Substitutions in a minibinder directed at a Fido domain-containing protein

Target, a Fido domain-containing protein from Verrucomicrobiota (possibly a single domain of it): MKKVWLSEIPWSVVVETNRLLCAPKGAFHGPTSDGFETTKQLWNKRYTSEMELNQAIQLCRECHRLAPFCNFNGNTFVAIIRTIIGNLDLSPDLSVALRSLAGHIVAGISTPEEEKQLLELIDRHIPTRHD

Starting binder, 69 residues: SEDEREYRRTMREAKRVAEAARRSSGEERERLKRRLRRLLARIKELLRRSGEPPSDDDLELITFFMAVA

Predicted starting complex, target first:
Amino acid sequence: MKKVWLSEIPWSVVVETNRLLCAPKGAFHGPTSDGFETTKQLWNKRYTSEMELNQAIQLCRECHRLAPFCNFNGNTFVAIIRTIIGNLDLSPDLSVALRSLAGHIVAGISTPEEEKQLLELIDRHIPTRHD
Amino acid sequence: SEDEREYRRTMREAKRVAEAARRSSGEERERLKRRLRRLLARIKELLRRSGEPPSDDDLELITFFMAVA
């Protein structure tokens, strides 16, 4: 399984990414009472581990659902997963396709066909066991 | 605008520095990280002045810069 770059994205970078989305629009950058600590703990537990790419995508999807921030939760975790994929040294066409499909999944707007296509691309092109 | 041209130049330089930092080690990596942090601070200031959030593509790059720095 190819190691996912998640271990180089600490929770502090996730928080700062949300701030960059919020600040120019004057949107409130702040934690939710129910979601922030739960999501922070989930992220901190998982981000130092080697992950399969689909596991990283599903982590970001779950973090979006948990809504750690008052604004821009989807945009935040879409940016994170796209960054992870963009740094896997994939061919340009494969990287573009995976970033698009993963982004739709994390944003919660994917179709079943897109999810199937993502899994097929991963299975075909992302080798297991080798990092 | 002048700010937009500076933003584009700074983003391009940050990308070069971040990529170089990933390939380097030791004192050279630390020097490149310090430069990246300075470029990143400038990027954040130019975004604040613009009043516009970064595009999705730019946010991806900035997130990468922050992770490397």

The site is a largely helical surface of the target. At the start, helix 3 of the binder lies across target V13, E16, T17, L20, L21, A79 and T83, with its acidic residues near target R82 and R99 and its far end near target W5 and N87. Binder helix 2 meets target E16 and L20, the following loop passes target P24 and K25, and helix 1 reaches target N87. All structures and binding outcomes here are predictions from modeled complexes, not measurements. Each trial makes substitutions in the binder and is compared with the running best, initially the starting design.

Trial 1. In the presence of P54A and F64D, predicted binding to the target is greatly diminished. Binder P54, in the loop, only grazes target L20, whereas F64, in helix 3, rests against target W5 and N87. The variant cannot be placed reliably on the target, so its contacts are unknown. Replacing an aromatic ring beside a tryptophan with a small, charged carboxylate is plausibly costly, and alanine may also loosen the loop, but the two effects are not separated. Neither substitution is kept.

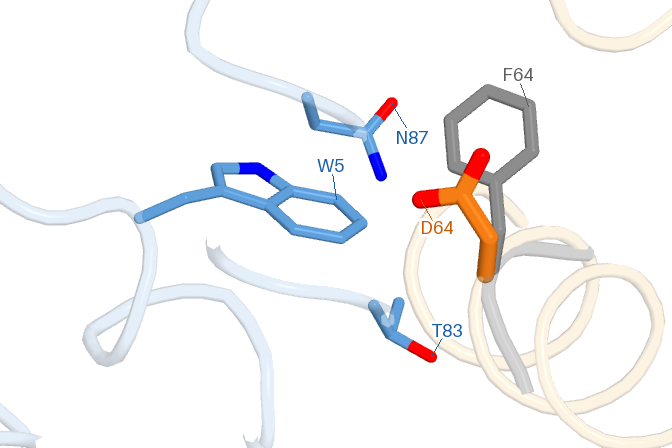
F64D near target W5, T83 and N87, with the variant laid onto the earlier design's pose and the old side chain in gray, the new one in orange and target residues in blue. Here and below, any dashes link polar atoms that lie close in one sampled model; the discussion ignores those that don't recur across predictions.

Trial 2. For the G51W and E60M variant, predicted binding to the target deteriorates sharply. Binder G51, in the loop, makes only glancing contact with target P24. E60, in helix 3, lies against target R82 and T83, forms salt bridges with R82 and R99, and has a backbone hydrogen bond to T83. No dependable model of the variant complex emerges. Methionine cannot pair with the arginines, and tryptophan adds bulk where glycine may permit a tight turn; either could be responsible. Both are discarded.

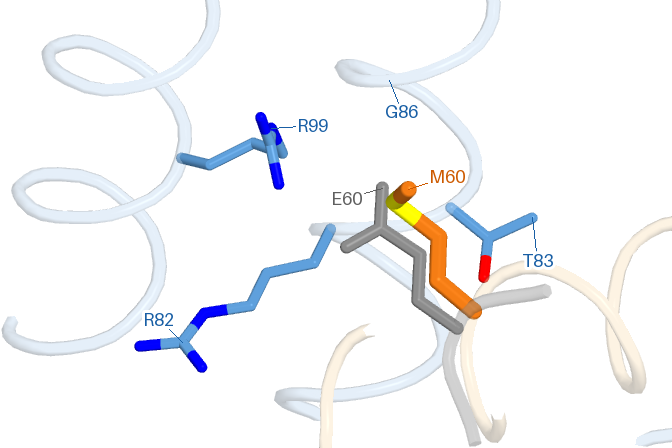
E60M with target R82, T83, G86 and R99.

Trial 3. With R22K, the binder is predicted to bind the target about as tightly. Binder R22, in helix 1, hydrogen-bonds to target N87, while the shorter lysine keeps the positive charge but only brushes that residue. The hydrogen bond therefore seems to contribute little. The running best retains R22.

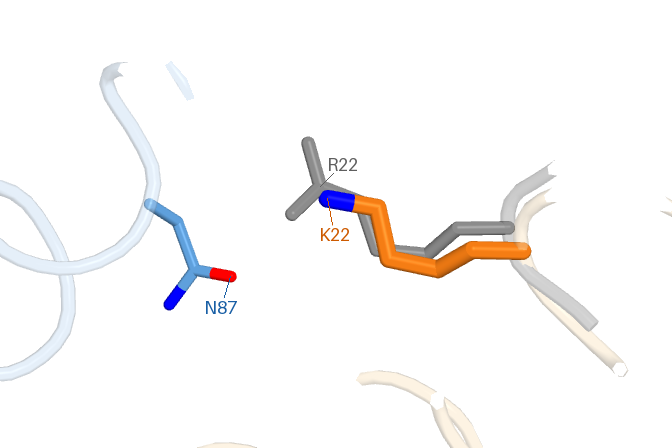
R22K with target N87.

Trial 4. K44D and I62K, applied together, yield a much looser predicted binder of the target. Binder K44, in helix 2, lies against target E16 and L20 and forms a salt bridge with E16, although it also sits near the like charge of target R19. I62, in helix 3, lightly touches target L20. The variant has no well-defined binding position. Aspartate would face the negative E16 with little hydrocarbon to cover L20, and lysine at 62 would bring a charge toward the same leucine. Either change may suit this partly nonpolar patch poorly, and neither is adopted.

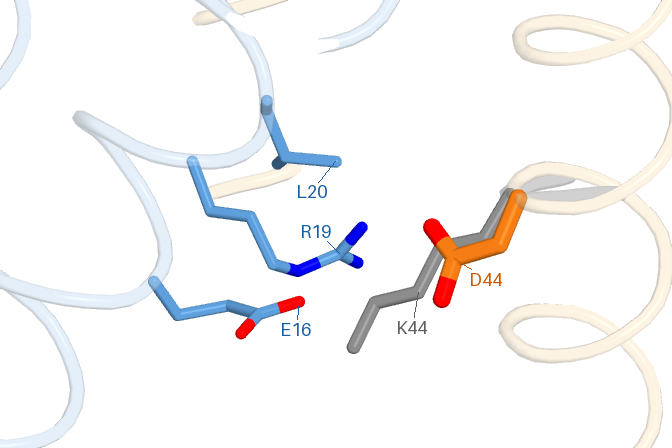
K44D with target E16, R19 and L20.

Trial 5. In the presence of D57T and L59N, modeled binding to the target is strongly diminished. Both positions are in binder helix 3, where D57 forms a salt bridge with target R82 and L59 nestles among target T17, L20, L21 and A79. The modeling does not settle on a complex for the variant. Threonine removes the charge pairing, and asparagine puts a short polar group where leucine offers a hydrocarbon surface. Their shares of the loss are unknown, and the starting design stands.

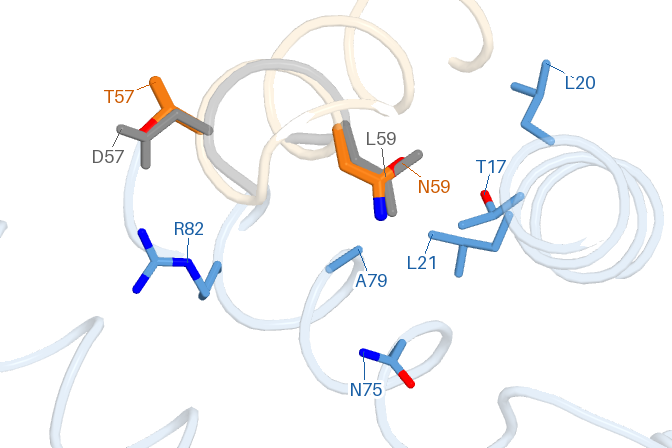
L59N and D57T with target T17, L20, L21, N75, A79 and R82.

Trial 6. For the P54A and I62M variant, predicted binding to the target deteriorates. Binder M62 sits more fully against target L20 than isoleucine does, but A54 gives up the proline's light contact with that residue. Elsewhere, binder R22 loses its hydrogen bond to target N87, L59 loses contact with target T17, and F64 loses contact with target W5. These scattered losses suggest a shift in how the binder sits, perhaps from a more flexible loop or from the longer methionine. The pair is not carried forward.

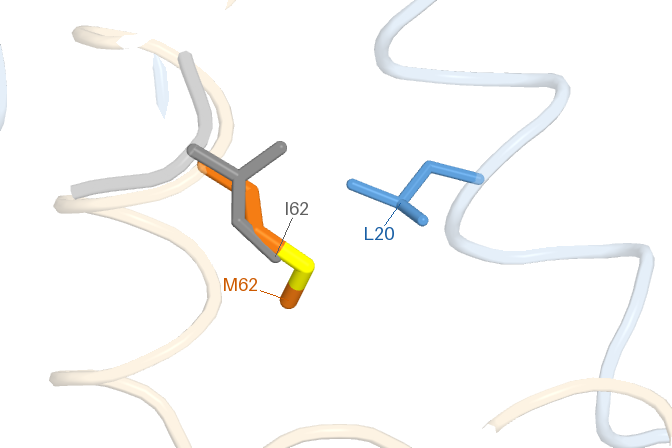
I62M with target L20.

Trial 7. With E60A, the binder is predicted to bind the target far less tightly. Alanine removes the helix 3 carboxylate that pairs with target R82 and R99, along with most of the side chain that lies against target R82 and T83. The variant's placement is too uncertain to assign contacts. This single substitution shows that position 60 matters in the starting design, but not whether charge or bulk is the more important property. E60 stays.

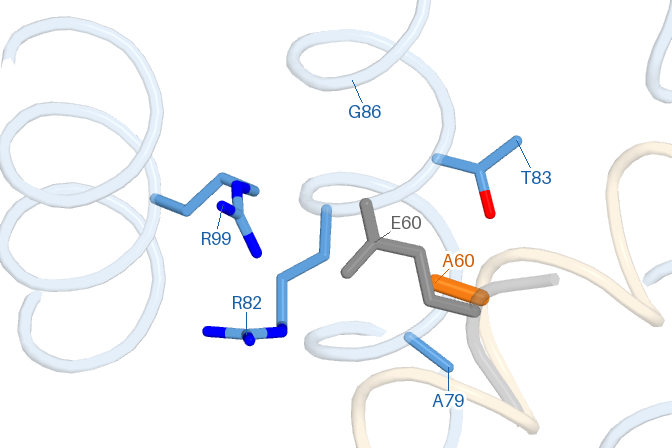
E60A with target A79, R82, T83, G86 and R99.

Trial 8. K44F and T63I, applied to the starting design, yield a much tighter predicted binder of the target. Binder T63, in helix 3, contacts only target T83, whereas I63 fits among target T17, A79, I80 and T83. Exchanging the hydroxyl for a larger nonpolar group plausibly fills this hollow better. F44 keeps the contact with target L20 and gives up the salt bridge to target E16, but also removes a positive charge from beside target R19. The gain comes despite the loss of binder R22's hydrogen bond to target N87, L59's contact with target T17 and E60's backbone hydrogen bond to target T83. Neither substitution can be credited alone, and both enter the new running best.

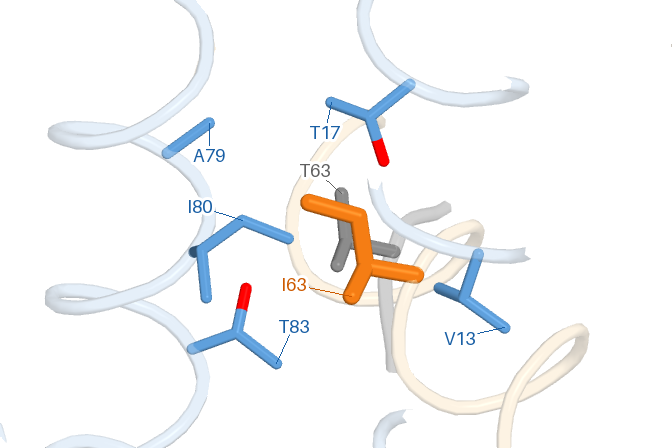
T63I with target V13, T17, A79, I80 and T83.

Trial 9. In the presence of L59I and F64L, predicted binding to the target is severely diminished. In the running best, binder L59 contacts target L21 and A79, and F64 contacts target W5. The variant adopts no convincing position on the target. Although both substitutions preserve hydrophobicity, isoleucine branches closer to the helix backbone and leucine lacks the flat aromatic face of phenylalanine. Shape may thus matter at one or both positions. Both changes are dropped.

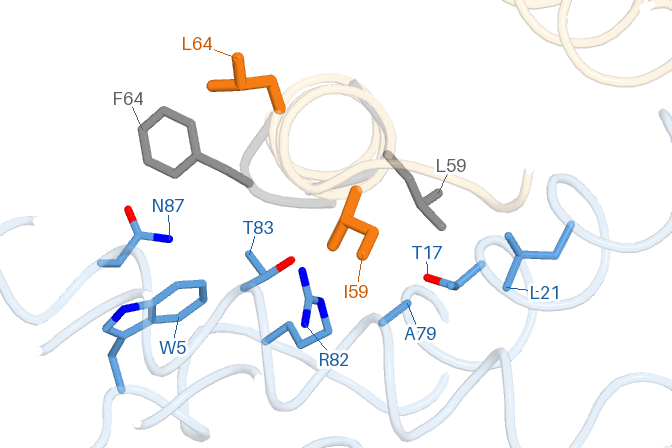
L59I and F64L with target W5, T17, L21, A79, R82, T83 and N87.

Trial 10. For the I63W variant, predicted binding to the target deteriorates markedly. Binder I63 occupies the hollow formed by target T17, A79, I80 and T83, and with tryptophan there the complex cannot be modeled with confidence. The rigid indole is probably too large for the space and holds helix 3 away from the target. I63 is retained.

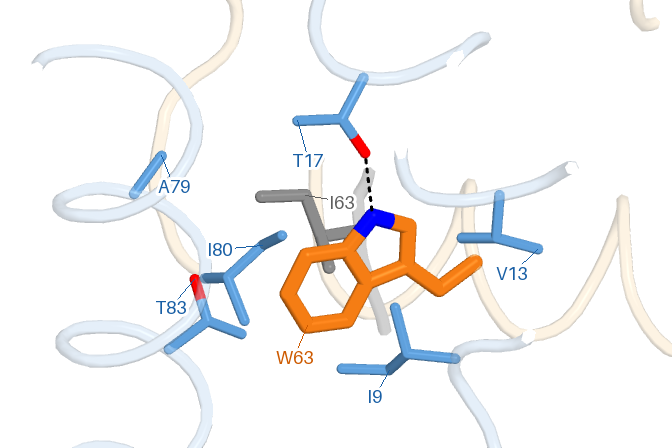
I63W with target I9, V13, T17, A79, I80 and T83.

Trial 11. With M11L, the binder is expected to bind the target about as tightly. Position 11 is in binder helix 1, and neither methionine nor leucine makes a lasting contact with the target. An exchange between similarly sized nonpolar residues away from the interface has little evident means of affecting binding. The running best keeps M11.

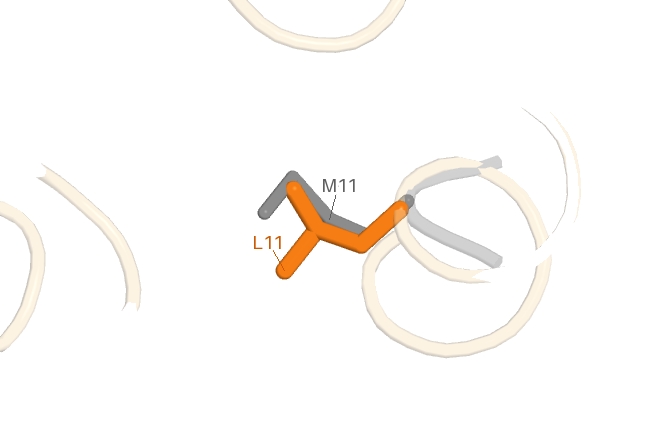
M11L, with no target residue close enough to be drawn.

Trial 12. E60L, applied to the running best, yields a binder of roughly equivalent predicted affinity. Binder E60 lies against target R82 and forms salt bridges with R82 and R99; leucine forfeits the salt bridges but lies against both R82 and T83. Nonpolar contact apparently compensates for the lost charge pairing. The large losses with alanine and methionine arise in the starting design, the latter alongside G51W, so the difference may reflect F44 and I63 as well as the side chain at 60. With no clear gain, E60 remains.

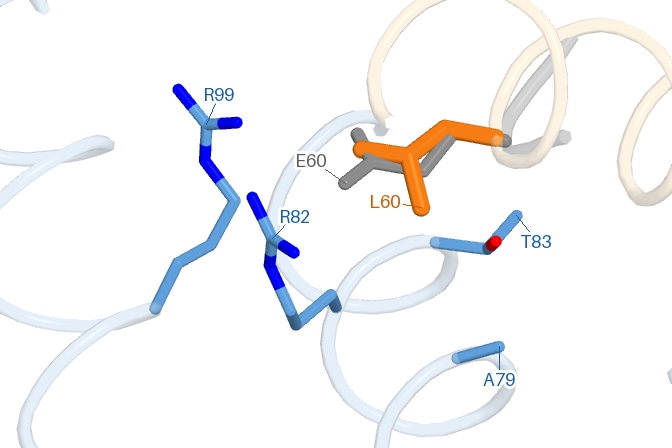
E60L with target A79, R82, T83 and R99.

Trial 13. In the presence of L47I and L59K, predicted binding to the target is enhanced. Binder L47, in helix 2, only skims target L20, whereas I47 sits against target L20 and P24. K59 loses the leucine's contact with target A79 but keeps that with target L21, presumably through its hydrocarbon stem while the amine stays exposed. New contacts also form between binder F44 and target R19, binder R48 and target A23, and binder P54 and target L20. Helix 2 and the loop seem to settle more closely onto the target, although the contribution of each substitution is unresolved. Both are carried into the new running best.

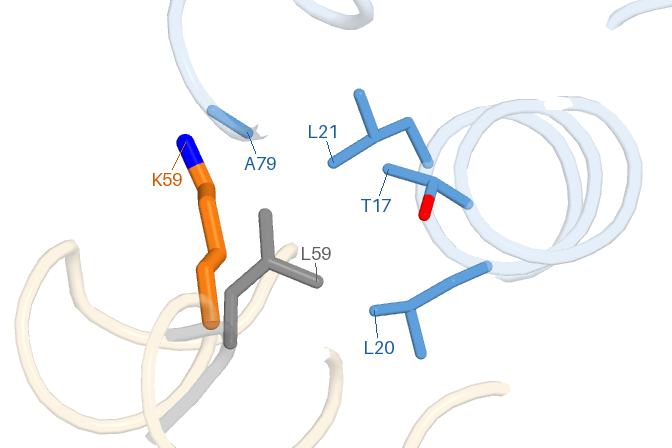
L59K with target T17, L20, L21 and A79.

Trial 14. For the F64L variant, predicted binding to the target deteriorates greatly. Binder F64 rests against target W5, and with leucine in its place no trustworthy binding arrangement is found. The aromatic ring may provide reach and a broad surface that leucine cannot, or may support the binder's own fold. This substitution could by itself account for trial 9, which leaves the effect of L59I open, and the result also agrees with the loss seen with aspartate in trial 1. F64 is kept.

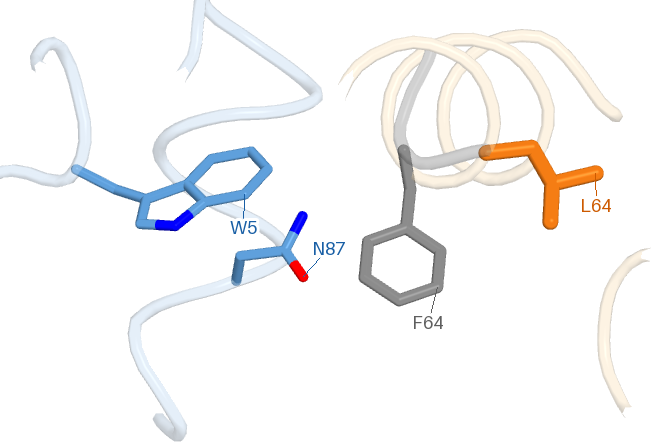
F64L near target W5 and N87, with the variant laid onto the earlier design's pose.

Trial 15. With E52G, the binder is predicted to bind the target much less tightly. In the running best, binder E52, in the loop, forms a salt bridge with target K25, whereas glycine merely grazes target P24. Binder I47 and P54 also lose contact with target L20, and R48 with target A23. Removing the charge pair and placing a second glycine after G51 probably frees the loop and unsettles the end of helix 2. E52 is retained.

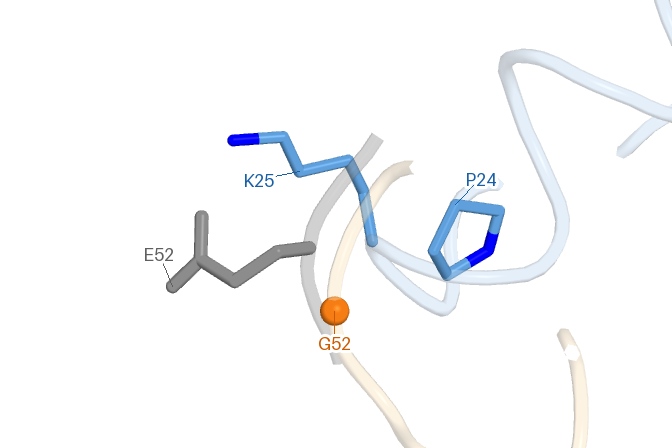
E52G with target P24 and K25.

Trial 16. I47V, applied to the running best, yields a tighter predicted binder of the target. Valine keeps the isoleucine's contacts with target L20 and P24, and binder F44 gains a contact with target E16. The contacts at 47 do not themselves explain the gain, but a side chain with the same branching and one fewer carbon may let helix 2 sit slightly closer. V47 is adopted.

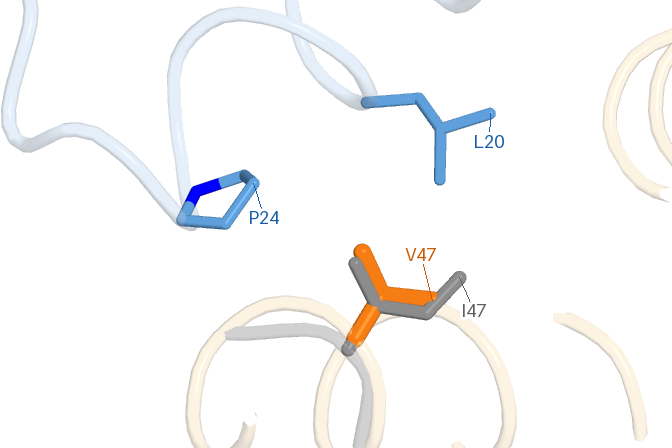
I47V with target L20 and P24.

The overall best is the design from trial 16, which carries K44F, L47V, L59K and T63I relative to the start. It is predicted to bind far better than the starting design, and its interface is modeled with confidence.

Final binder: SEDEREYRRTMREAKRVAEAARRSSGEERERLKRRLRRLLARIFELVRRSGEPPSDDDKELIIFFMAVA

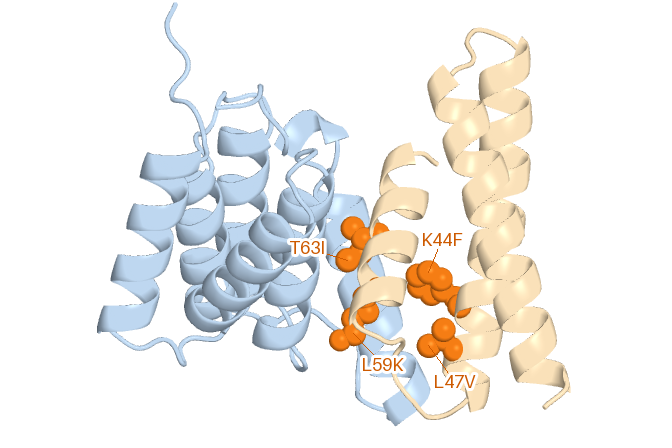
The whole final complex, with the target in pale blue, the binder in pale orange and the side chains that differ from the start as orange spheres.

The predictions favor a binder that covers the target surface around L20 and fills the hollow at target T17, A79, I80 and T83 with nonpolar side chains of suitable size. Isoleucine at binder position 63 fits the hollow and, together with phenylalanine at 44 across target E16, R19 and L20, gives the largest gain. A small branched residue at 47, preferably valine, suits target L20 and P24. Binder P54 and I62 add to the cover of target L20, and M66 lies along target V13, E16 and T17. Position 59 accepts leucine or, in combination with the change at 47, lysine against target L21.

Beside target R82 and T83, the predictions favor a substantial side chain at binder position 60: glutamate, which also pairs with target R99, or leucine once F44 and I63 are present. They also favor keeping binder F64 and E52, although their earlier contacts with target W5 and K25 are not evident in the final model. Binder positions 11 and 22 tolerate the conservative changes tried. The substitutions to avoid are tryptophan at 63, alanine at 60, leucine at 64 and glycine at 52, each of which alone causes a large predicted loss. Aspartate at 44 or 64, asparagine at 59, lysine at 62 and alanine at 54 also merit caution, though each is tested only alongside another substitution.